# An antibody Fv against a DUF2087 protein

The target is a DUF2087 domain-containing protein from Lactobacillaceae. Its binding site spans a helical surface, neighbouring loops and a short strand near the C-terminus.

Target sequence: MTQGITAYLNDDGVLIQWPAKYHKKRDVIAYLASKFDSDKTYDEQDVNLVLRRWSDYADYPLLRRALVDFGLLTRDAYGRTYQLSSEVNSLEN

Starting Fv: VH: QVQLVQSGAEVKKPGASVKVSCKASGYTFTDSNMEWVRQAPRQGLEWMGEIFLLVGLTRLNQKFKDRVTMTRDTSTSTVYMELSSLRSEDTAVYYCARDYDDSSMAYWGQGTLVTVSS VL: DIVMTQTPLSLSVTPGQPASISCRSSQSFSDEEALQGFYWYLHKPGQPPQLLIYEVSKRASGVPDRFSGSGSGTDFTLKISRVEAEDVGVYYCMQDIHAPYTFGGGTKVEIK

Computed backbone of the complex, before any changes:
């Protein structure tokens, strides 16, 4: 049976452990990406505030790089602003 | 016991929309992501997009982004793919496929033939 | 988009003989990337596609050991040591390293 990402989250939905497996890393990063607003542009500090709210795993440079590398956030040519990738959509709840 | 059962074949006219369903059973629905892939006659496989079921995100192939909507219904363990503004080139078999552990597209539905003809 | 180019486009093989299928990516993958997201699928007539190989060289459950995968960088290979009648179909490489996920154009394997 495949274990979901809830093993990496506490009861408040905060990430407490960075997974070892690649596809679990991707799923956790998609979870973090779901916390970003598709209509906003973020600077690096703004991204870190979202990550601090949703992760006790505190390697924010790693998490930001993963968000970009997995294609869930895009970064401008100067590396100063981020936004949710245009190919990513939130499902309405 | 893992099963992905898709809705039946459809015949559509150009400009219409089609919505294909994929009902999952034999596992916890939100534990895996779901992919949609199509194959036109005598053509290769083409990835259309994915749905991250637990987190409630979709990621779409930009080729289809304005014409494809992917949704889910967790109460029925069903994912949906809707393709709008259909063209004859959209005639294809449409597959849902489940990721498993470290494998993408490890289990596939039986396929749904969509025929678009004038 | 990463283009996956397969050669040959088709193969006609005498039963019991080996077959080899190449897949070349338009972008080089590091060894780590390839071990995370390089696959082979078989699409038999009348069936949905089935996973054969994941992580470059690992066989999916139930796949016979006559199938083997290898490769690195831009060049990847699927080998069938002894082709059997049940191996007939179209073989596809695939990558899910970078979206959009892309398949090779396919290699049709037939029995002579």
């Amino acid at each position: 049976m495949t274990q979901g990402i809830t093993a990496y989250l506490n009861d408040d939905g905060v990430l407490i452990q960075w997974p070892a497996k690649y596809h679990k890393k991707r799923d956790v990063i998609a979870y973090l990406a779901s916390k970003f607003d598709s209509d906003k542009t973020y600077d690096e500090q703004d991204v870190n505030l979202v990550l601090r709210r949703w992760s006790d795993y505190a390697d924010y440079p790693l998490l930001r790089r993963a968000l970009v590398d997995f294609g869930l956030l895009t970064r401008d040519a100067y590396g100063r602003t981020y936004q949710l990738s245009s190919e990513v959509n939130s499902l309405e709840n | 016991q893992v099963q992905l059962v898709q809705s039946g074949a459809e015949v559509k006219k150009p400009g219409a929309s089609v919505k294909v369903s994929c009902k999952a059973s034999g596992y916890t629905f939100t534990d895996s992501n779901m992919e949609w892939v199509r194959q036109a006659p005598r053509q290769g496989l083409e990835w259309m997009g994915e749905i991250f079921l637990l987190v409630g995100l979709t990621r779409l192939n930009q080729k289809f982004k304005d014409r494809v909507t992917m949704t889910r219904d967790t109460s029925t363990s069903t994912v949906y793919m809707e393709l709008s503004s259909l063209r004859s080139e959209d005639t294809a078999v449409y597959y849902c496929a489940r990721d498993y552990d470290d494998s993408s597209m490890a289990y596939w539905g039986q396929g749904t033939l969509v025929t678009v003809s004038s | 988009d990463i283009v996956m180019t397969q050669t040959p486009l088709s193969l006609s093989v005498t039963p019991g003989q080996p077959a080899s299928i190449s897949c070349r990516s338009s972008q080089s993958f590091s060894d780590e990337e390839a071990l995370q997201g390089f696959y082979w699928y078989l699409h038999k007539p009348g069936q949905p596609p089935q996973l054969l190989i994941y992580e470059v060289s690992k066989r999916a459950s139930g796949v016979p050991d006559r199938f083997s995968g290898s490769g690195s960088g831009t060049d990847f290979t699927l080998k069938i040591s002894r082709v059997e009648a049940e191996d007939v179909g179209v073989y596809y490489c695939m990558q899910d390293i970078h979206a959009p996920y892309t398949f090779g154009g396919g290699t049709k394997v037939e029995i002579k």

All structures and binding outcomes here are computed, not measured. Numbering is sequential along each chain, and binder residues are marked VH or VL. Each mutant is compared with the parent, the best design so far.

## CDR-H2 and the target's two ends

What verdict would you give VH L54Y for binding the target? Favourable; predicted binding goes up. Leucine rests against target I5, whereas tyrosine also reaches T6 and Y31, suggesting that its broad ring covers this helical patch better. VH R59 also gains contact with target L72. This mutant becomes the parent.

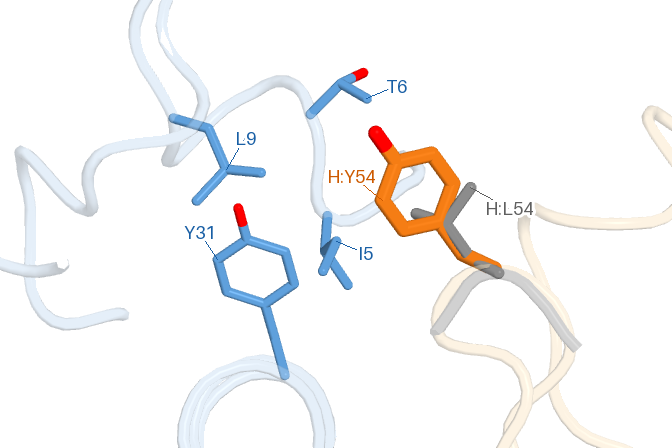
VH L54Y beside target I5, T6, L9 and Y31, with the old side chain gray, the new one orange and target residues blue. Only one of the repeated predictions is pictured each time, with dashes for its possible hydrogen bonds; a bond that most other predictions lack is treated as absent in the text.

Does VH Y54F make this a weaker binder? Not weaker, just about equivalent in the prediction. Phenylalanine keeps the contacts with target I5, T6 and Y31, so the ring probably matters more than the hydroxyl. The parent keeps tyrosine.

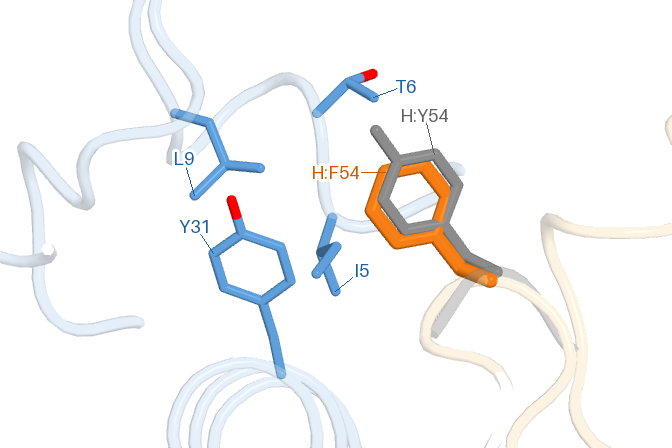
VH Y54F beside target I5, T6, L9 and Y31.

In the model, does VH R59T tighten or loosen the complex? It loosens it greatly. Despite lying near the positive target R26, arginine hydrogen-bonds to the backbone of target F70 and touches L72 and E87. Threonine may be too short to span that space, but the mutant cannot be placed reliably, so its contacts are unknown.

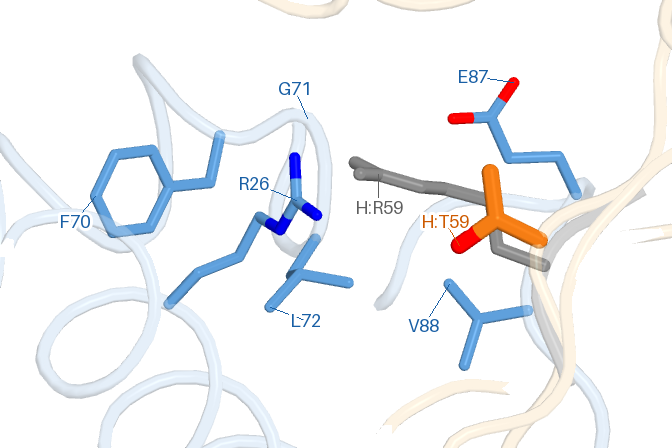
VH R59T laid onto the parent's pose, near target R26, F70, L72 and E87.

## The VH loops and the central helix

How would you rate VH Y100F? Neutral; predicted binding is flat. Either ring lies against target T2, so the hydroxyl appears dispensable. Elsewhere, VH E35 gains a salt bridge to target R26, while VH D102 loses its backbone hydrogen bond to target H23. The parent stands.

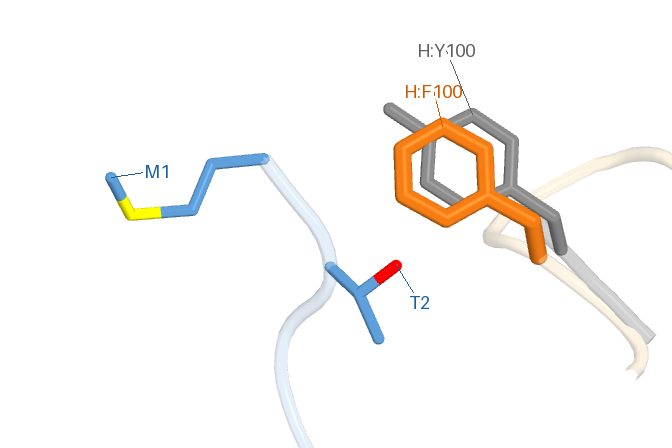
VH Y100F beside target M1 and T2.

Might VH R59Y weaken binding? No, it is predicted to stay about the same. Tyrosine trades arginine's contacts for hydrogen bonds to target R26 and D27, and removes the like-charge pairing. The pose shifts: VH E50 forms a salt bridge with target R26, while VH G56 loses its backbone bond to target L91. Gains and losses may cancel, with tyrosine offering a reach that threonine lacks. Arginine is retained.

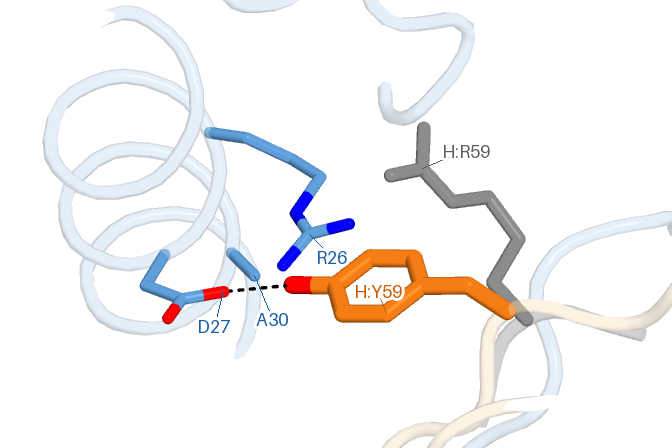
VH R59Y near target R26, D27 and A30, with the parent laid onto the new pose.

Do VH F52T and VL Y39V together tighten or loosen the modelled complex? They loosen it greatly. Threonine only grazes target A30, where phenylalanine sits firmly, and valine cannot supply tyrosine's hydrogen bond to target H23. Contacts with target E87 and L91 also fall away. Both substitutions remove a ring, and their shares of the loss cannot be separated.

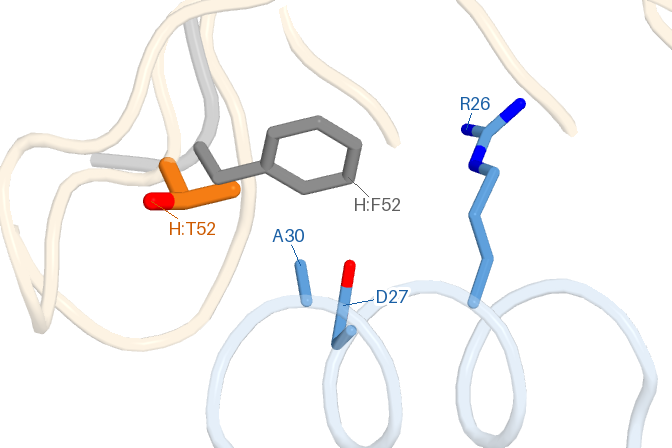
VH F52T beside target R26, D27 and A30.

## The loops around target Y22 and H23

What is your verdict on VL Q36L? Neutral; computed binding holds level. Glutamine and leucine both lean on target Y22, and a more hydrophobic side chain apparently adds little there. Glutamine stays.

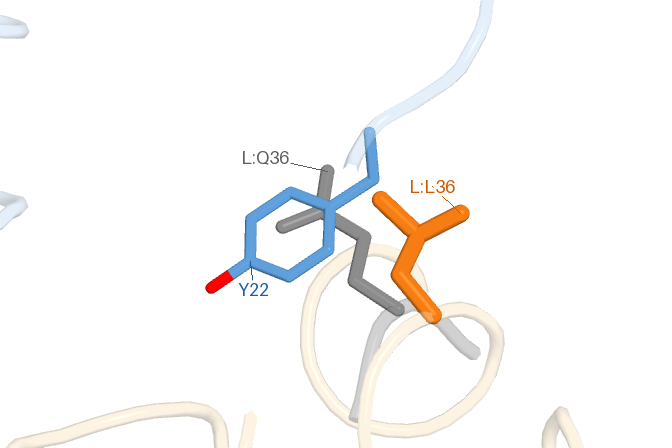
VL Q36L beside target Y22.

Does pairing VH D100, through the substitution Y100D, with VL I97L give a weaker binder? Not weaker; stronger, in fact, by prediction. Aspartate gives up tyrosine's contact with target T2 and only brushes H23, while leucine settles against target Y22, which isoleucine hardly reaches. VH D101 switches its salt bridge from target K21 to K24, and VH S104 gains a hydrogen bond to target H23. Better packing, rearranged polar contacts or both could be responsible. Both substitutions pass into the parent.

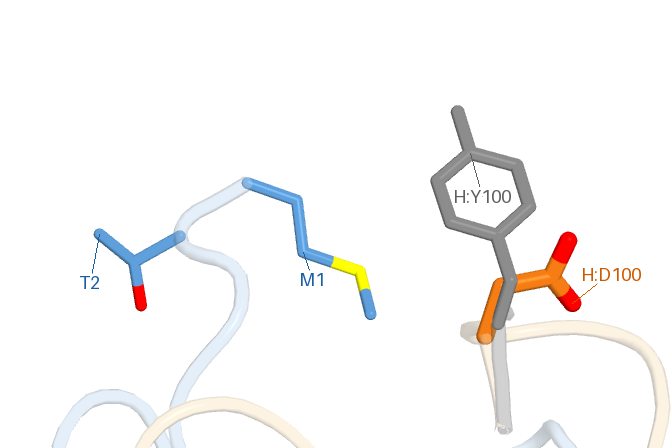
VH Y100D beside target M1 and T2.

Does VH D101H tighten or loosen the complex? Neither; modelled binding is essentially unchanged. Histidine loses aspartate's salt bridge to target K24 and merely skims H23 and K24. A new salt bridge between VL E33 and target K25 may compensate. The parent keeps aspartate.

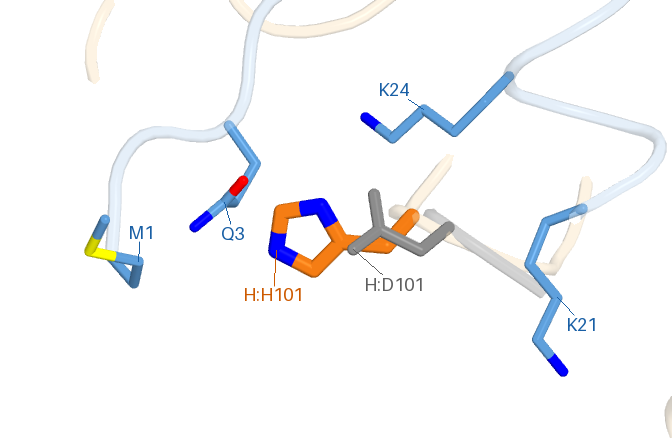
VH D101H among target M1, Q3, K21 and K24.

How would you judge VL D96G? Neutral; predicted binding is flat. Aspartate hydrogen-bonds to target H23, forms a salt bridge with R26 and bonds through its backbone to Y22 and R26. Glycine makes no lasting contact, so the contacts do not explain this result. The substitution is not carried forward.

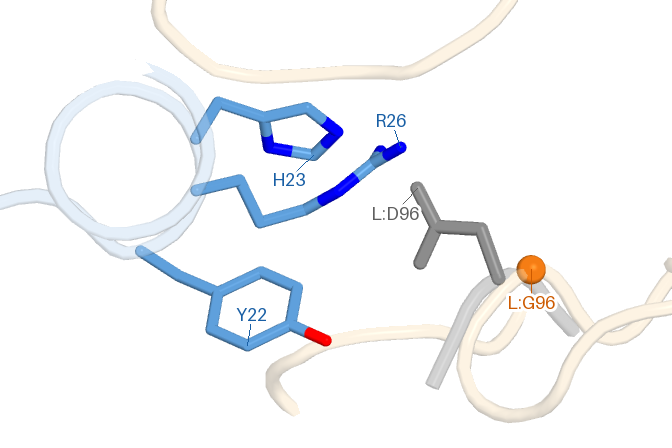
VL D96G beside target Y22, H23 and R26.

## The tip of CDR-H2

Is the current parent weakened by VH Y54F? No, the two are again about equivalent in the model. Tyrosine here touches target I5 and T6, and phenylalanine touches these and Y31. Either aromatic ring seems to serve, and tyrosine remains.

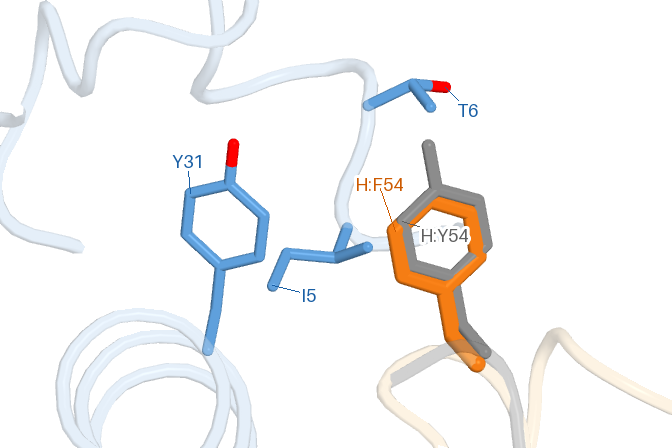
VH Y54F beside target I5, T6 and Y31.

In the model, is the complex tighter or looser with VH V55L? It is looser. Both side chains contact target A30 and Y31, but in the mutant VH L57 loses target A33 and VH R59 sits near the like-charged target R26. The longer leucine may nudge the loop out of its fit against the helix.

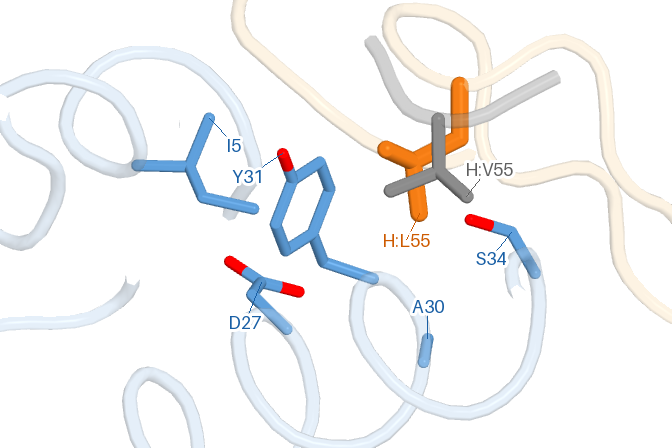
VH V55L near target A30, Y31 and S34.

## CDR-L1, CDR-H1 and CDR-L3

What verdict does VL G37T earn? Favourable; computed binding rises. Glycine has no consistent contact, whereas threonine meets target Y22, plausibly giving that ring more surface to rest on. VL E33 also gains contact with target Y22 and a salt bridge to K25, and VH F52 meets target R26, although hydrogen bonds from VH S104 to target H23 and from the VL D96 backbone to target R26 lapse. This mutant becomes the parent.

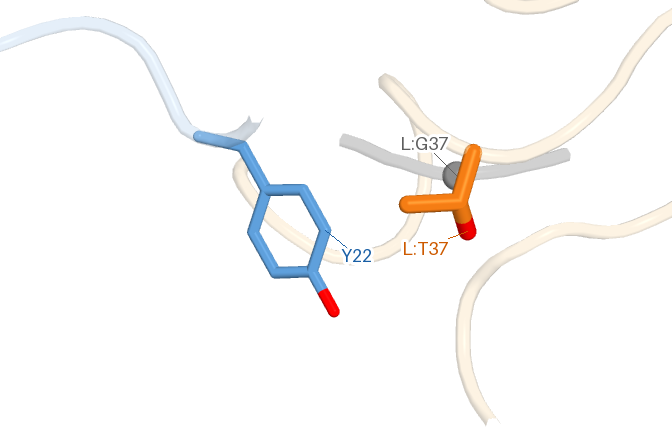
VL G37T beside target Y22.

Would VH D31I with VL Y101L make a weaker binder? Yes, a weaker one is predicted. Isoleucine keeps the contact with target G4 and adds T2, but leucine loses tyrosine's hydrogen bond to target R26. The salt bridge from VL D96 to that arginine also goes. Depriving it of polar partners may be the cost, though neither substitution is tested alone.

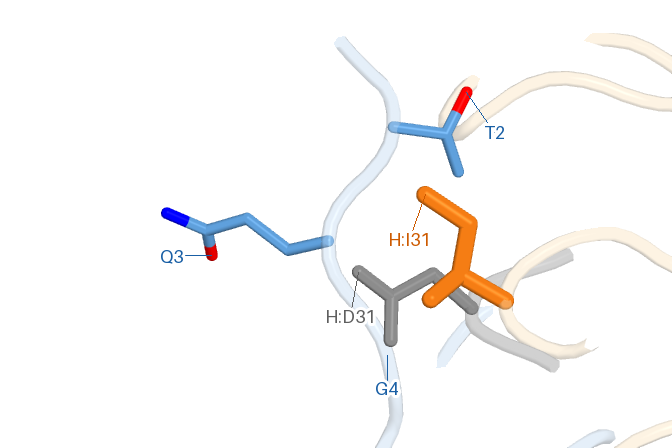
VH D31I beside target T2, Q3 and G4.

## CDR-H2 between helix and strand

Does VH F52G tighten or loosen the modelled complex? It loosens it severely. The parent's ring lies across target R26 and A30, while the glycine mutant has no dependable placement. Lost packing and a more flexible loop are plausible causes. A need for bulk here would also fit the double mutant containing VH F52T.

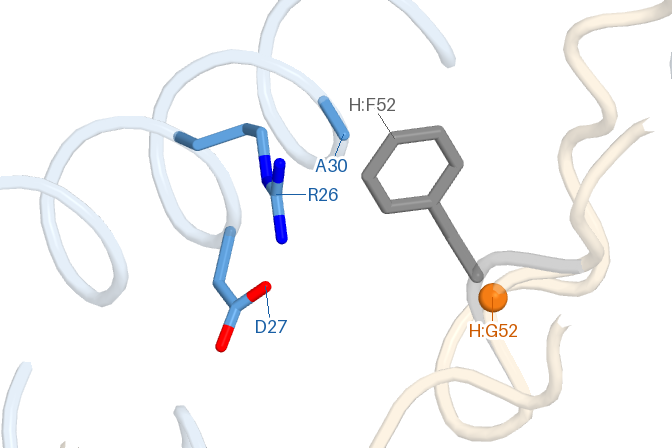
VH F52G laid onto the parent's pose, beside target R26, D27 and A30.

How would you rate VH L57Q? Unfavourable; predicted binding goes down. Leucine bridges target A33 and S34 on the helix and V88 and S90 on the strand. Glutamine retains only target V88, and neighbouring VH T58 loses its packing with target L91. A polar amide probably suits this groove less well than a branched hydrocarbon.

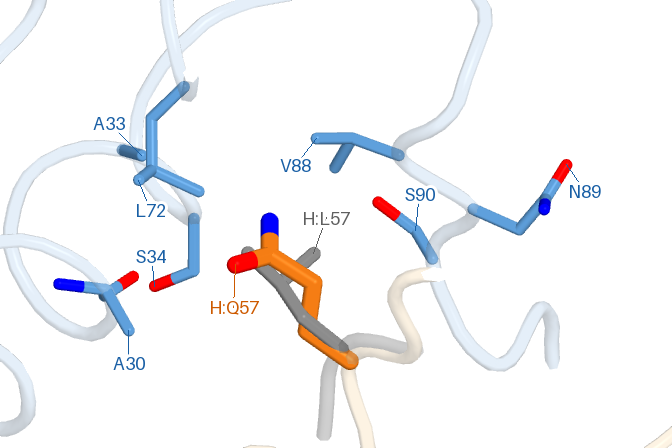
VH L57Q among target A33, S34, V88 and S90.

## Polar side chains of VL and VH

Does VL Q36E weaken binding? No, the prediction is much the same. Both side chains lie against target Y22 and hydrogen-bond to its backbone, and the added charge gains no salt bridge. With leucine also tolerated, this position looks permissive. The parent keeps glutamine.

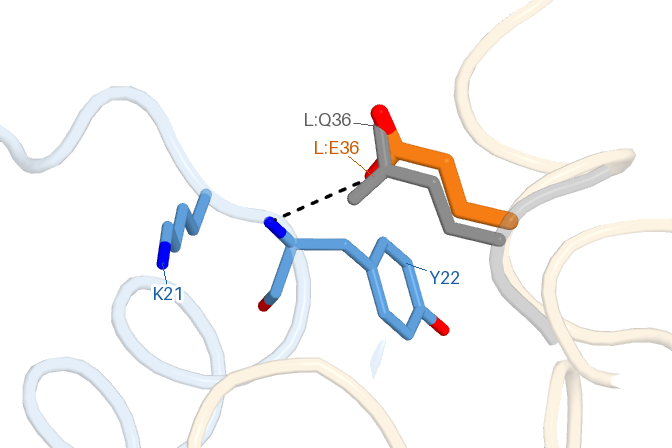
VL Q36E beside target K21 and Y22.

Do VH E35Q and VH D100Y together tighten or loosen the complex? Neither; modelled binding stays level. Glutamine drops glutamate's faint contact with target R26. Aspartate only grazes target T2, as tyrosine does M1 and T2. Although VH R98 and VH D101 lose contact with target T2, the substituted residues are themselves marginal to the interface, which may explain the tolerance. Neither substitution is kept.

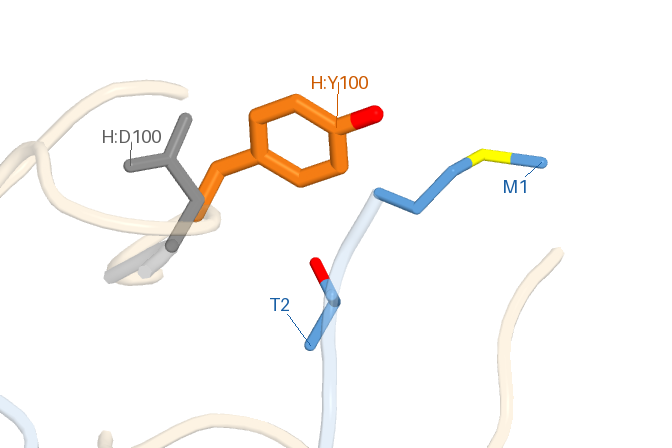
VH D100Y beside target M1 and T2.

## The whole interface

The best design of the series carries VH L54Y, VH Y100D, VL I97L and VL G37T. Its predicted binding is far better than that of the starting Fv, and its interface is modelled with confidence.

Final Fv: VH: QVQLVQSGAEVKKPGASVKVSCKASGYTFTDSNMEWVRQAPRQGLEWMGEIFLYVGLTRLNQKFKDRVTMTRDTSTSTVYMELSSLRSEDTAVYYCARDDDDSSMAYWGQGTLVTVSS VL: DIVMTQTPLSLSVTPGQPASISCRSSQSFSDEEALQTFYWYLHKPGQPPQLLIYEVSKRASGVPDRFSGSGSGTDFTLKISRVEAEDVGVYYCMQDLHAPYTFGGGTKVEIK

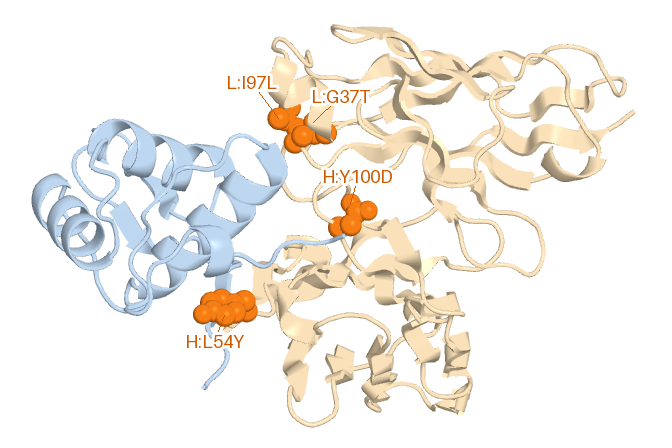
The final complex, with the target pale blue, the binder pale orange and side chains that differ from the start as orange spheres.

The predictions favour a closely fitted CDR-H2: phenylalanine at VH 52 over target R26 and A30, an aromatic ring at VH 54 by target I5 and T6, compact valine at VH 55, and leucine at VH 57 between helix and strand. Backbone hydrogen bonds from VH G56, T58 and L60 pair this segment with target L91, N89 and E87. VH 59 appears to need a long side chain that can hydrogen-bond, either arginine or tyrosine.

Around target Y22, they favour threonine at VL 37 and possibly leucine at VL 97, which is tested only alongside VH Y100D. VL Y39 and VL Y101 seem worth keeping as partners for target H23 and R26, though that evidence also comes from double mutants. VL 36, VL 96, VH 100 and VH 101 tolerate the replacements tried, even where a salt bridge is lost. The changes to avoid, by prediction, are removing the ring at VH 52, enlarging VH 55, making VH 57 polar and shortening VH 59.